User: The target is a sigma-70 family RNA polymerase sigma factor from Atopobiaceae.

Target sequence: MPMRAKGPLETLEVARESRVGIRALDRRQGDPVADGMDDEAFASQVQARSIILGTLSRDIAEAASLISLRVTNPGARVVLYSYYVNGDTYKEIADHMGRSLRWVYDARARGLRELGVDTKEARHRGRGTAAPQATTR

Starting antibody Fv: VH: EVQLVESGGGLVQPGGSLRLSCAASGFSIDDDSIHWVRQAPGKGLEWLGEIDLELPINDYADSVKGRFTISADTSKNTAYLQMNSLRAEDTAVYYCARADGDEYTSAFKYWGQGTLVTVSS VL: DIQMTQSPSSLSASVGDRVTITCRASQDIDDSLAWYQQKPGKAPKLLIYSASTLQSGVPSRFSGSGSGTDFTLTISSLQPEDFATYYCQQNDDSPFTFGQGTKVEIK

This is the structural model for those sequences.
Amino acid sequence: MPMRAKGPLETLEVARESRVGIRALDRRQGDPVADGMDDEAFASQVQARSIILGTLSRDIAEAASLISLRVTNPGARVVLYSYYVNGDTYKEIADHMGRSLRWVYDARARGLRELGVDTKEARHRGRGTAAPQATTR
Amino acid sequence: EVQLVESGGGLVQPGGSLRLSCAASGFSIDDDSIHWVRQAPGKGLEWLGEIDLELPINDYADSVKGRFTISADTSKNTAYLQMNSLRAEDTAVYYCARADGDEYTSAFKYWGQGTLVTVSS
Amino acid sequence: DIQMTQSPSSLSASVGDRVTITCRASQDIDDSLAWYQQKPGKAPKLLIYSASTLQSGVPSRFSGSGSGTDFTLTISSLQPEDFATYYCQQNDDSPFTFGQGTKVEIK
Repeated sequence: MPMRAKGPLETLEVARESRVGIRALDRRQGDPVADGMDDEAFASQVQARSIILGTLSRDIAEAASLISLRVTNPGARVVLYSYYVNGDTYKEIADHMGRSLRWVYDARARGLRELGVDTKEARHRGRGTAAPQATTR
Repeated sequence: EVQLVESGGGLVQPGGSLRLSCAASGFSIDDDSIHWVRQAPGKGLEWLGEIDLELPINDYADSVKGRFTISADTSKNTAYLQMNSLRAEDTAVYYCARADGDEYTSAFKYWGQGTLVTVSS
Repeated sequence: DIQMTQSPSSLSASVGDRVTITCRASQDIDDSLAWYQQKPGKAPKLLIYSASTLQSGVPSRFSGSGSGTDFTLTISSLQPEDFATYYCQQNDDSPFTFGQGTKVEIK
């Protein structure tokens, strides 16, 4: 059981966490201290931020690609993308689509099934009507 | 074995209130949704609403929205249907139902036996 | 809300007959349709879900077909225990509406 091999569900969950991380980095931007002794520290901070953003963006792109390549049901594609890639809540998706929360959850389950995910085990991971929390790596 | 047992039905006057219970066994209501469906005498089936504590969901049909409330008590593994402002057209047999949790569908594999509510002056 | 129109409202048939009941949705529900059988004084019994998937323990003479808006329940050779009322139900979106029912009576 290799820890580096991510299944489809983990790929999606990581992407949602990475979207939260990007939003958190955007909120914290603009607090560097600037003076001559801090030039090298500032450049290191900018570089570290860029590396973190690149990693988070790659996580999101991997999930988007997975959905695009392997999920064919139109409703399932929209729901998986909105939830995992955009970081929307189930309520926001339901409101946008003009559908019930039940429909949104069922569409997510349908898409996960297309990815070979056991939707029974994924049920508790699908909880949440709130925006994703920020992750820091 | 999955079982659902409704109780609390009876005779009530228009404008009155009644609370129905749906006692579940063989599964935890934390893990699955409970739906309420009614059938007026000699009539068809009407979905009323659902509760799902895990997702969560608490949805109602327009015909009962604002008058009926679905709740649950996990310590008793029981769902409730609180019915207020009852009308004669609410006279029906009331069922609770559960989908097969493995399918993530609202096709109801499990039903209680039903409890009769009669709204009459 | 998604309206479910079921036809016929009743039919008379003999043992051994092939019986066909139709159900039409007011919008595309893909394959999110269930069929139930109900006998007097009893709770409904799930026969078919996902339009064509036979529920465990249901005799193979029952079959379902269709997708989108038009669905059919077929009983290939009617048996004495099949005289009942049949309901379709969409489970695509809340509220999960039922058809009006089809009563299958002995001829």

Advisor: All structures and outcomes here are computed predictions, untested by experiment.

User: With each chain numbered sequentially (H: heavy, L: light, target unprefixed), does H:D31R make the binder less effective?

Advisor: Yes, it is predicted to be far less effective. In CDR-H1, H:Asp31 hydrogen-bonds to Arg123 through its backbone, whereas the mutant cannot be placed reliably. A positive charge near that target arginine may be repelled. The starting design remains the template for further mutations.

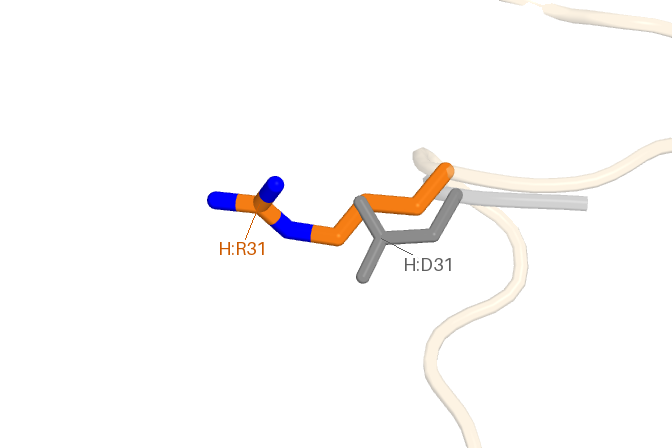
H:D31R is overlaid on the template's pose, old side chain gray and new orange, with no target residue (blue in other close-ups) near enough to draw. In every panel, a dashed line is a polar contact in that particular model; the text counts only contacts that most of the models share.

User: What is the expected binding outcome of H:D31Q relative to the template?

Advisor: Likely comparable, so the template stays. H:Gln31 only grazes Arg123, which loses its salt bridges to H:Asp52 and H:Glu54 but gains one to H:Asp32. Position 31 apparently tolerates a neutral polar side chain.

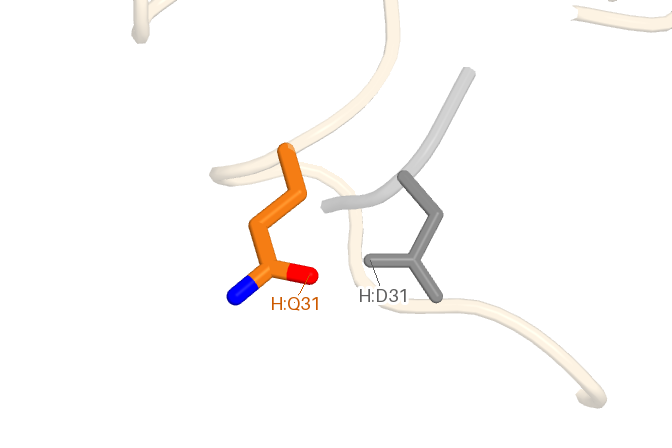
H:D31Q is shown, with no target residue close enough to draw.

User: For binding, is H:D52E with L:S94D an upgrade or a downgrade?

Advisor: A large predicted downgrade. In the template, H:Asp52 of CDR-H2 forms salt bridges with Arg102 and Arg123, while L:Ser94 of CDR-L3 brushes Ser100. The mutant has no dependable pose. The longer glutamate may fit poorly between the arginines, or the added charge may be unwelcome, but the effects cannot be separated.

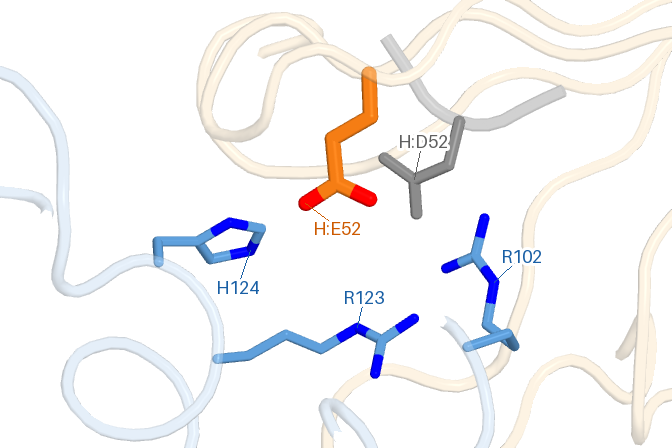
H:D52E is shown with target Arg102, Arg123 and His124.

User: Classify the effect of H:D32G with H:P56L on affinity: enhancing, neutral or detrimental?

Advisor: Detrimental, by prediction. Position 32 in CDR-H1 and position 56 in CDR-H2 make only marginal contacts before and after. The pose shifts, however, breaking hydrogen bonds from the H:Leu55 backbone to Tyr105 and from L:Asp93 to the Ser100 backbone, although H:Asp31 gains a salt bridge to Arg127. Adding glycine and removing proline could both alter loop shape.

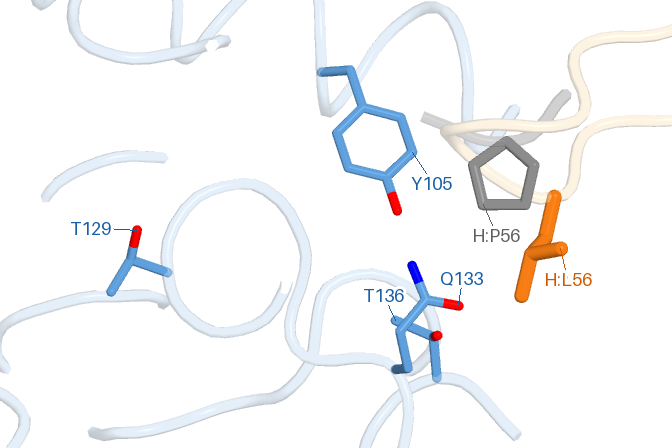
H:P56L is shown with target Tyr105, Thr129, Gln133 and Thr136.

User: Does H:E54I with H:S106D weaken or strengthen the association?

Advisor: It is predicted to do neither. Originally, H:Glu54 in CDR-H2 pairs with Arg123 and rests against His124, while H:Ser106 in CDR-H3 scarcely reaches Arg102. The mutant docks differently: H:Ile54 lies against Trp103 and Asp106, its backbone hydrogen-bonding to Arg110, and H:Asp106 forms salt bridges with Arg102 and Arg125. This arrangement offers no evident advantage and is not kept.

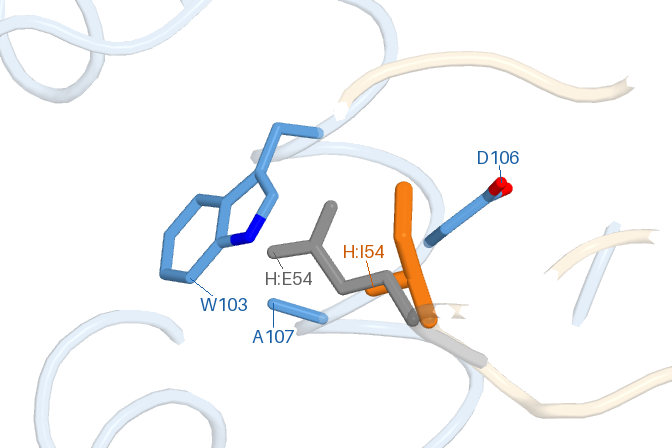
H:E54I is shown with target Trp103, Asp106 and Ala107, the old binder overlaid on the new pose.

User: Does H:P56Q with L:F96M render the binder less effective?

Advisor: No, it is modelled as about equally effective. H:Gln56 gives up the proline's faint contacts, and in CDR-L3, L:Met96 only skims Arg102, where the phenylalanine ring packs. A new salt bridge between H:Asp32 and Arg123 may compensate. The template is unchanged.

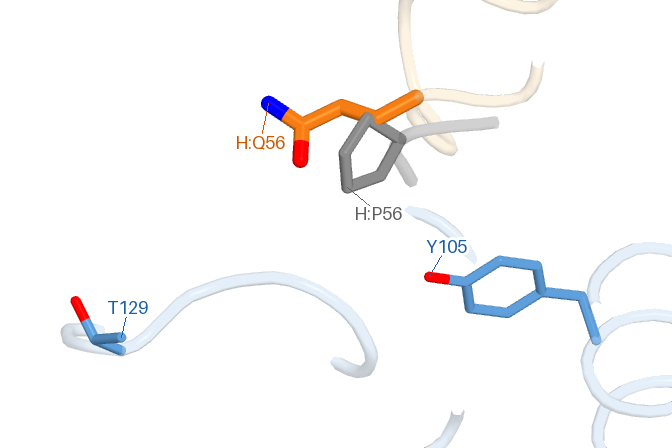
H:P56Q is shown with target Tyr105 and Thr129.

User: Report the expected binding outcome of H:E50Q relative to the template.

Advisor: Likely severely impaired. H:Glu50 in CDR-H2 forms a salt bridge with Arg102, and with glutamine no trustworthy pose emerges. Because the amide keeps nearly the same size while removing the charge, this single mutation suggests that the charge pairing itself matters.

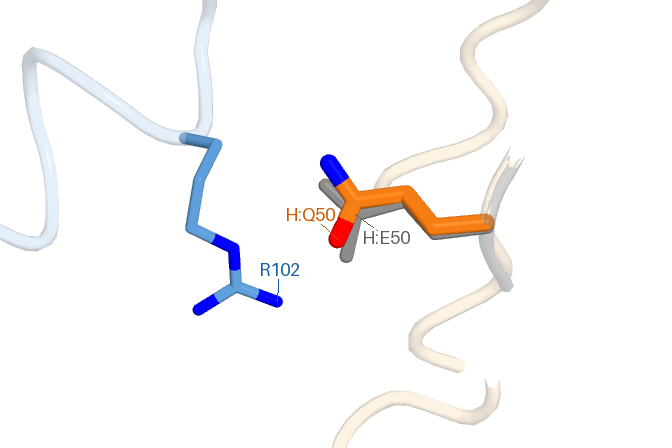
H:E50Q is overlaid on the template's pose, with target Arg102.

User: Is H:P56L with H:Y104S an upgrade or a downgrade for binding?

Advisor: A computed downgrade. H:Tyr104 in CDR-H3 lies against Ala109, Thr119 and Arg123, whereas the small serine makes only glancing contacts. H:Leu56 hardly meets the target, the pose shifts, and H:Asp52 loses its bridge to Arg123. Lost packing is a plausible cost, but H:P56L also appears in an earlier unfavorable design and may contribute.

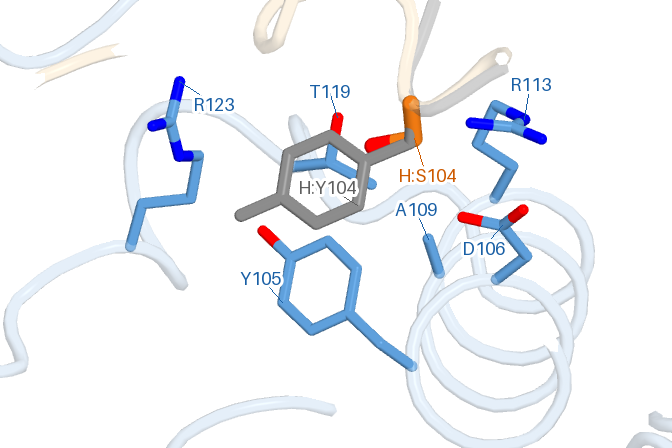
H:Y104S is shown with target residues including Ala109, Arg113, Thr119 and Arg123.

User: Is H:D32G with H:E50D enhancing, neutral or detrimental for affinity?

Advisor: Detrimental in the predictions, with a pose too uncertain to read contacts from. Aspartate keeps the charge of H:Glu50 but is one carbon shorter, so it may struggle to reach Arg102. That remains an inference, since H:Asp32, at the fringe of Arg123, changes too.

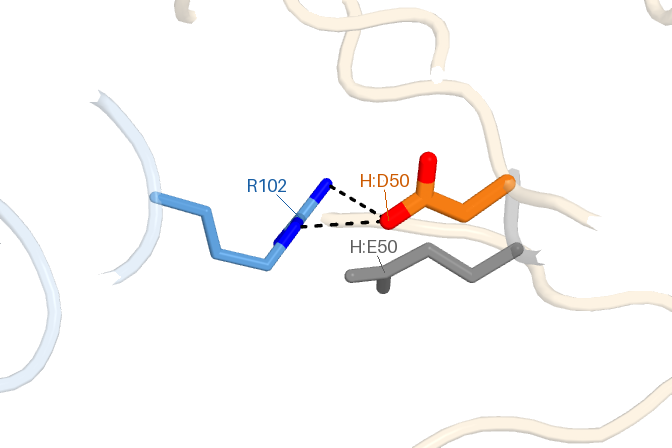
H:E50D is shown with target Arg102.

User: Does H:E54W weaken or strengthen the association?

Advisor: Neither, as modelled, so the template stands. Tryptophan keeps the glutamate's packing against His124 and also leans on Arg127, while Arg123 loses its salt bridges to both H:Glu54 and H:Asp52. The broad ring may make up in surface contact what is lost in charge pairing.

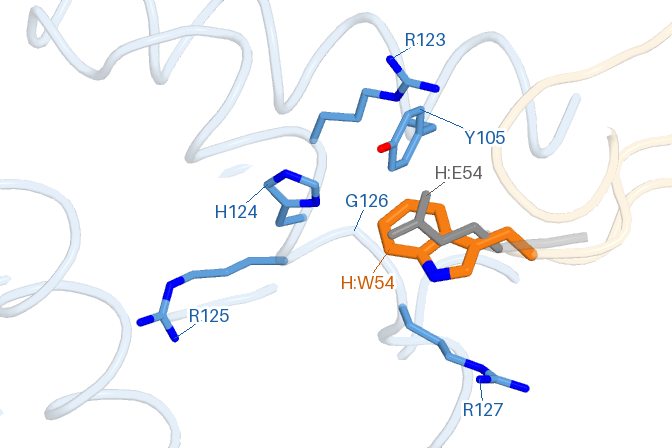
H:E54W is shown with target residues including Arg123, His124 and Arg127.

User: Does L:S94T make the binder less effective?

Advisor: No, it is predicted to be more effective, and this design becomes the template. Where serine only brushes Ser100, L:Thr94 hydrogen-bonds to it and packs against Arg102. Elsewhere, H:Glu54 gains a hydrogen bond to His124. Threonine retains the hydroxyl and adds a methyl group, which probably helps orient it while filling space beside the arginine.

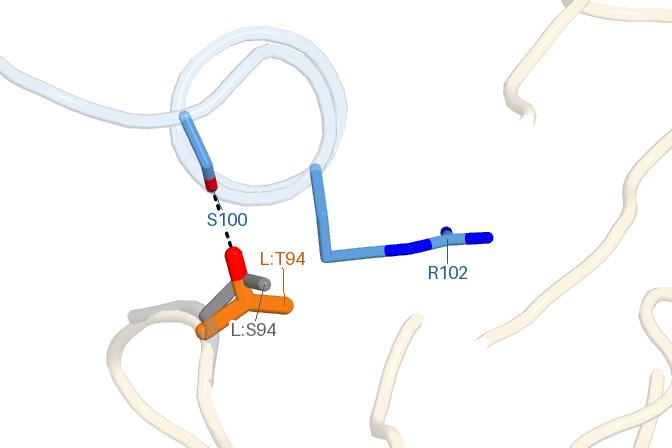
L:S94T is shown with target Ser100 and Arg102.

User: What binding outcome is expected for H:L55H relative to this template?

Advisor: Likely comparable, and it is not carried forward. This CDR-H2 position keeps its packing and backbone hydrogen bond with Tyr105 but loses a backbone bond to Gly128. Among other changes, H:Ser106 gains a hydrogen bond to Asp106 and H:Asp52 loses its bridge to Arg123. Either side chain seems able to cover the tyrosine.

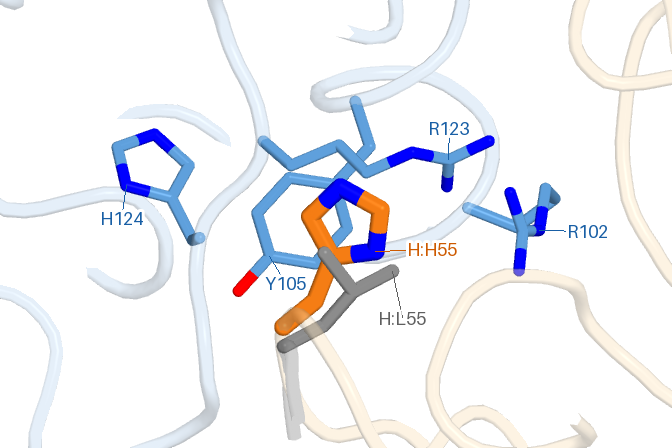
H:L55H is shown with target Arg102, Tyr105, Arg123 and His124.

User: For binding, is H:P56I an upgrade or a downgrade?

Advisor: A predicted downgrade. Proline lightly touches Leu101 and Tyr105, while isoleucine finds no lasting contact. The pose shifts, bringing H:Tyr104 against Thr119 but breaking the bonds of H:Asp52 to Arg123, H:Glu54 to His124 and L:Asp93 to the Ser100 backbone. The cost looks indirect, perhaps because a branched hydrophobic residue reshapes CDR-H2.

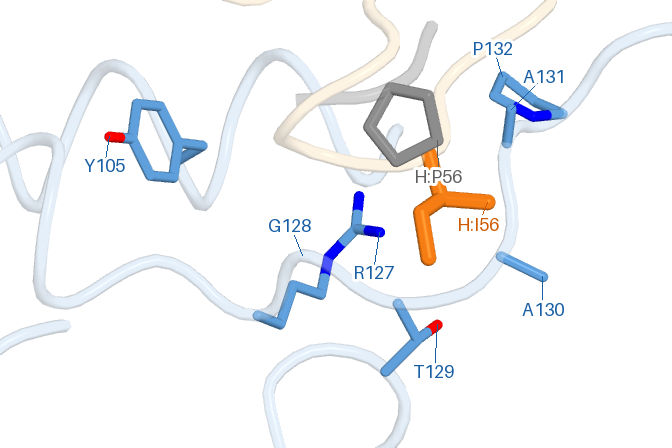
H:P56I is shown with target Tyr105 and the stretch from Arg127 to Pro132.

User: Classify H:P56G with L:D30E: enhancing, neutral or detrimental for affinity?

Advisor: Neutral by computation, so neither is kept. H:Gly56 makes no stable contact. In CDR-L1, the longer L:Glu30 hydrogen-bonds to Asn73, which aspartate only grazes in the template, while H:Asp52 loses its bridge to Arg123. Proline appears replaceable, although a gain at one site could mask a loss at the other.

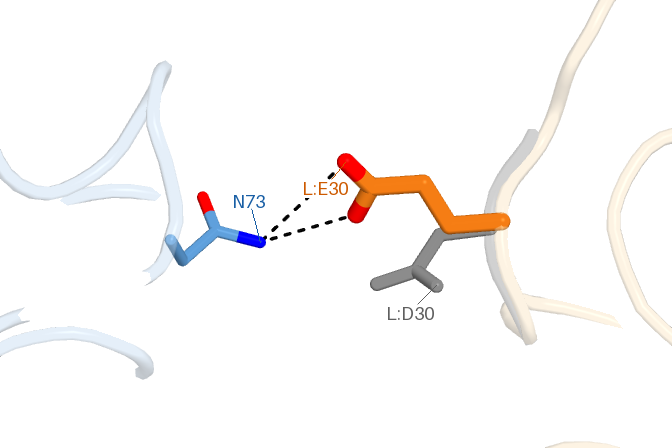
L:D30E is shown with target Asn73.

User: Does H:P56L with H:D59T weaken or strengthen the association?

Advisor: It is expected to weaken it. Both CDR-H2 positions lose their faint contacts, including that of H:Asp59 with Ser100. The pose shifts and sheds the same bonds as with H:P56I, despite new contacts from H:Asp32 to Arg123 and from H:Tyr104 to Val117 and Thr119. The resemblance points toward H:Leu56 without isolating it.

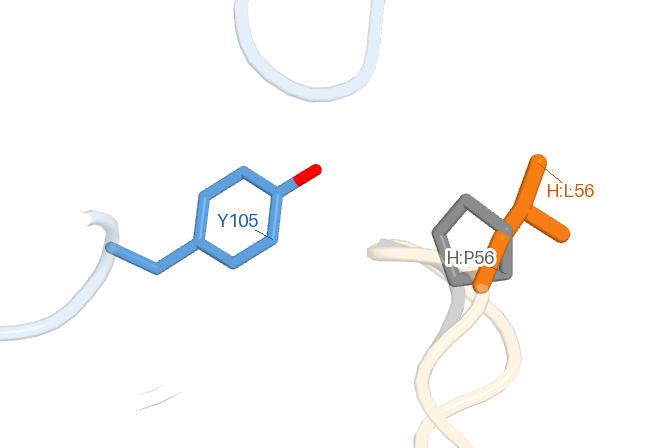
H:P56L is shown with target Tyr105.

User: Does H:Y104E with L:D92F render the binder less effective?

Advisor: No, it is predicted to be more effective, and both mutations join the template. In place of tyrosine's packing against Ala109 and Arg123, H:Glu104 rests on Thr119 and hydrogen-bonds to it, while its backbone bonds to Arg113. In CDR-L3, L:Phe92 trades a salt bridge with Arg99 for packing against Arg99 and Trp103. L:Gln27 gains a hydrogen bond to Arg99, and Arg123 meets H:Leu55 while losing its bridge to H:Glu54. An acid plausibly suits these basic surroundings, and a ring suits the flat faces of arginine and tryptophan, but neither mutation can take sole credit.

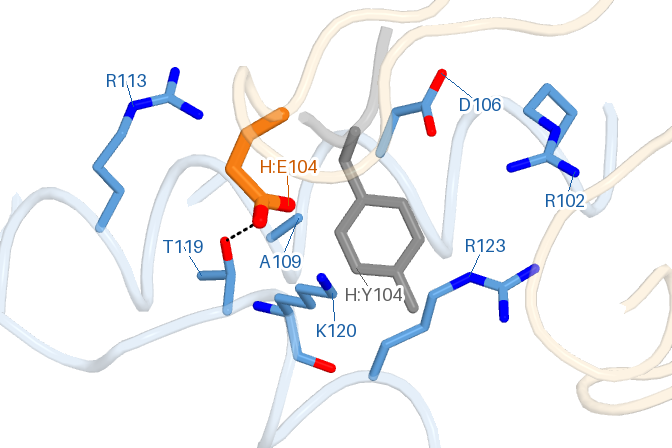
H:Y104E is shown with target residues including Ala109, Arg113, Thr119 and Arg123.

User: Which design is best overall?

Advisor: The one carrying L:S94T, H:Y104E and L:D92F. It is predicted to bind far better than the starting design, with moderate confidence in its interface.

Its sequence is: VH: EVQLVESGGGLVQPGGSLRLSCAASGFSIDDDSIHWVRQAPGKGLEWLGEIDLELPINDYADSVKGRFTISADTSKNTAYLQMNSLRAEDTAVYYCARADGDEETSAFKYWGQGTLVTVSS VL: DIQMTQSPSSLSASVGDRVTITCRASQDIDDSLAWYQQKPGKAPKLLIYSASTLQSGVPSRFSGSGSGTDFTLTISSLQPEDFATYYCQQNFDTPFTFGQGTKVEIK

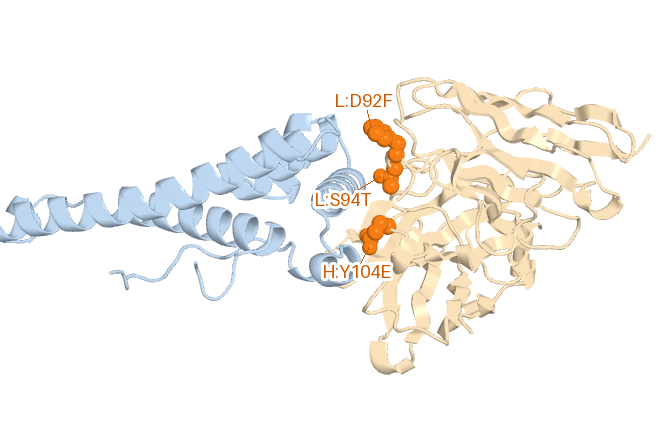
The final complex is shown with the target pale blue, the binder pale orange and the side chains that differ from the start as orange spheres.

User: What does this target want from a binder?

Advisor: The predictions favor acidic side chains placed precisely against a largely helical, arginine-rich surface, supported by close packing. Arg102 appears central, pairing with H:Glu50 and H:Asp52 while H:Ile57, L:Thr94 and L:Phe96 pack around it. H:Asp102 pairs with Lys120, L:Asp93 engages Arg99 and Ser100, and H:Leu55 covers Tyr105. The models prefer threonine's hydroxyl and methyl at L:94, and an aromatic ring at L:92 together with glutamate at H:104.

Not every salt bridge seems necessary: those to Arg123 come and go among comparable designs, and H:54 accepts tryptophan. The predictions argue against arginine at H:31, removing the charge at H:50, and branched hydrophobic residues at H:56. Changing the length of the acid at H:50 or H:52 also looks risky, though that evidence comes only from paired mutations.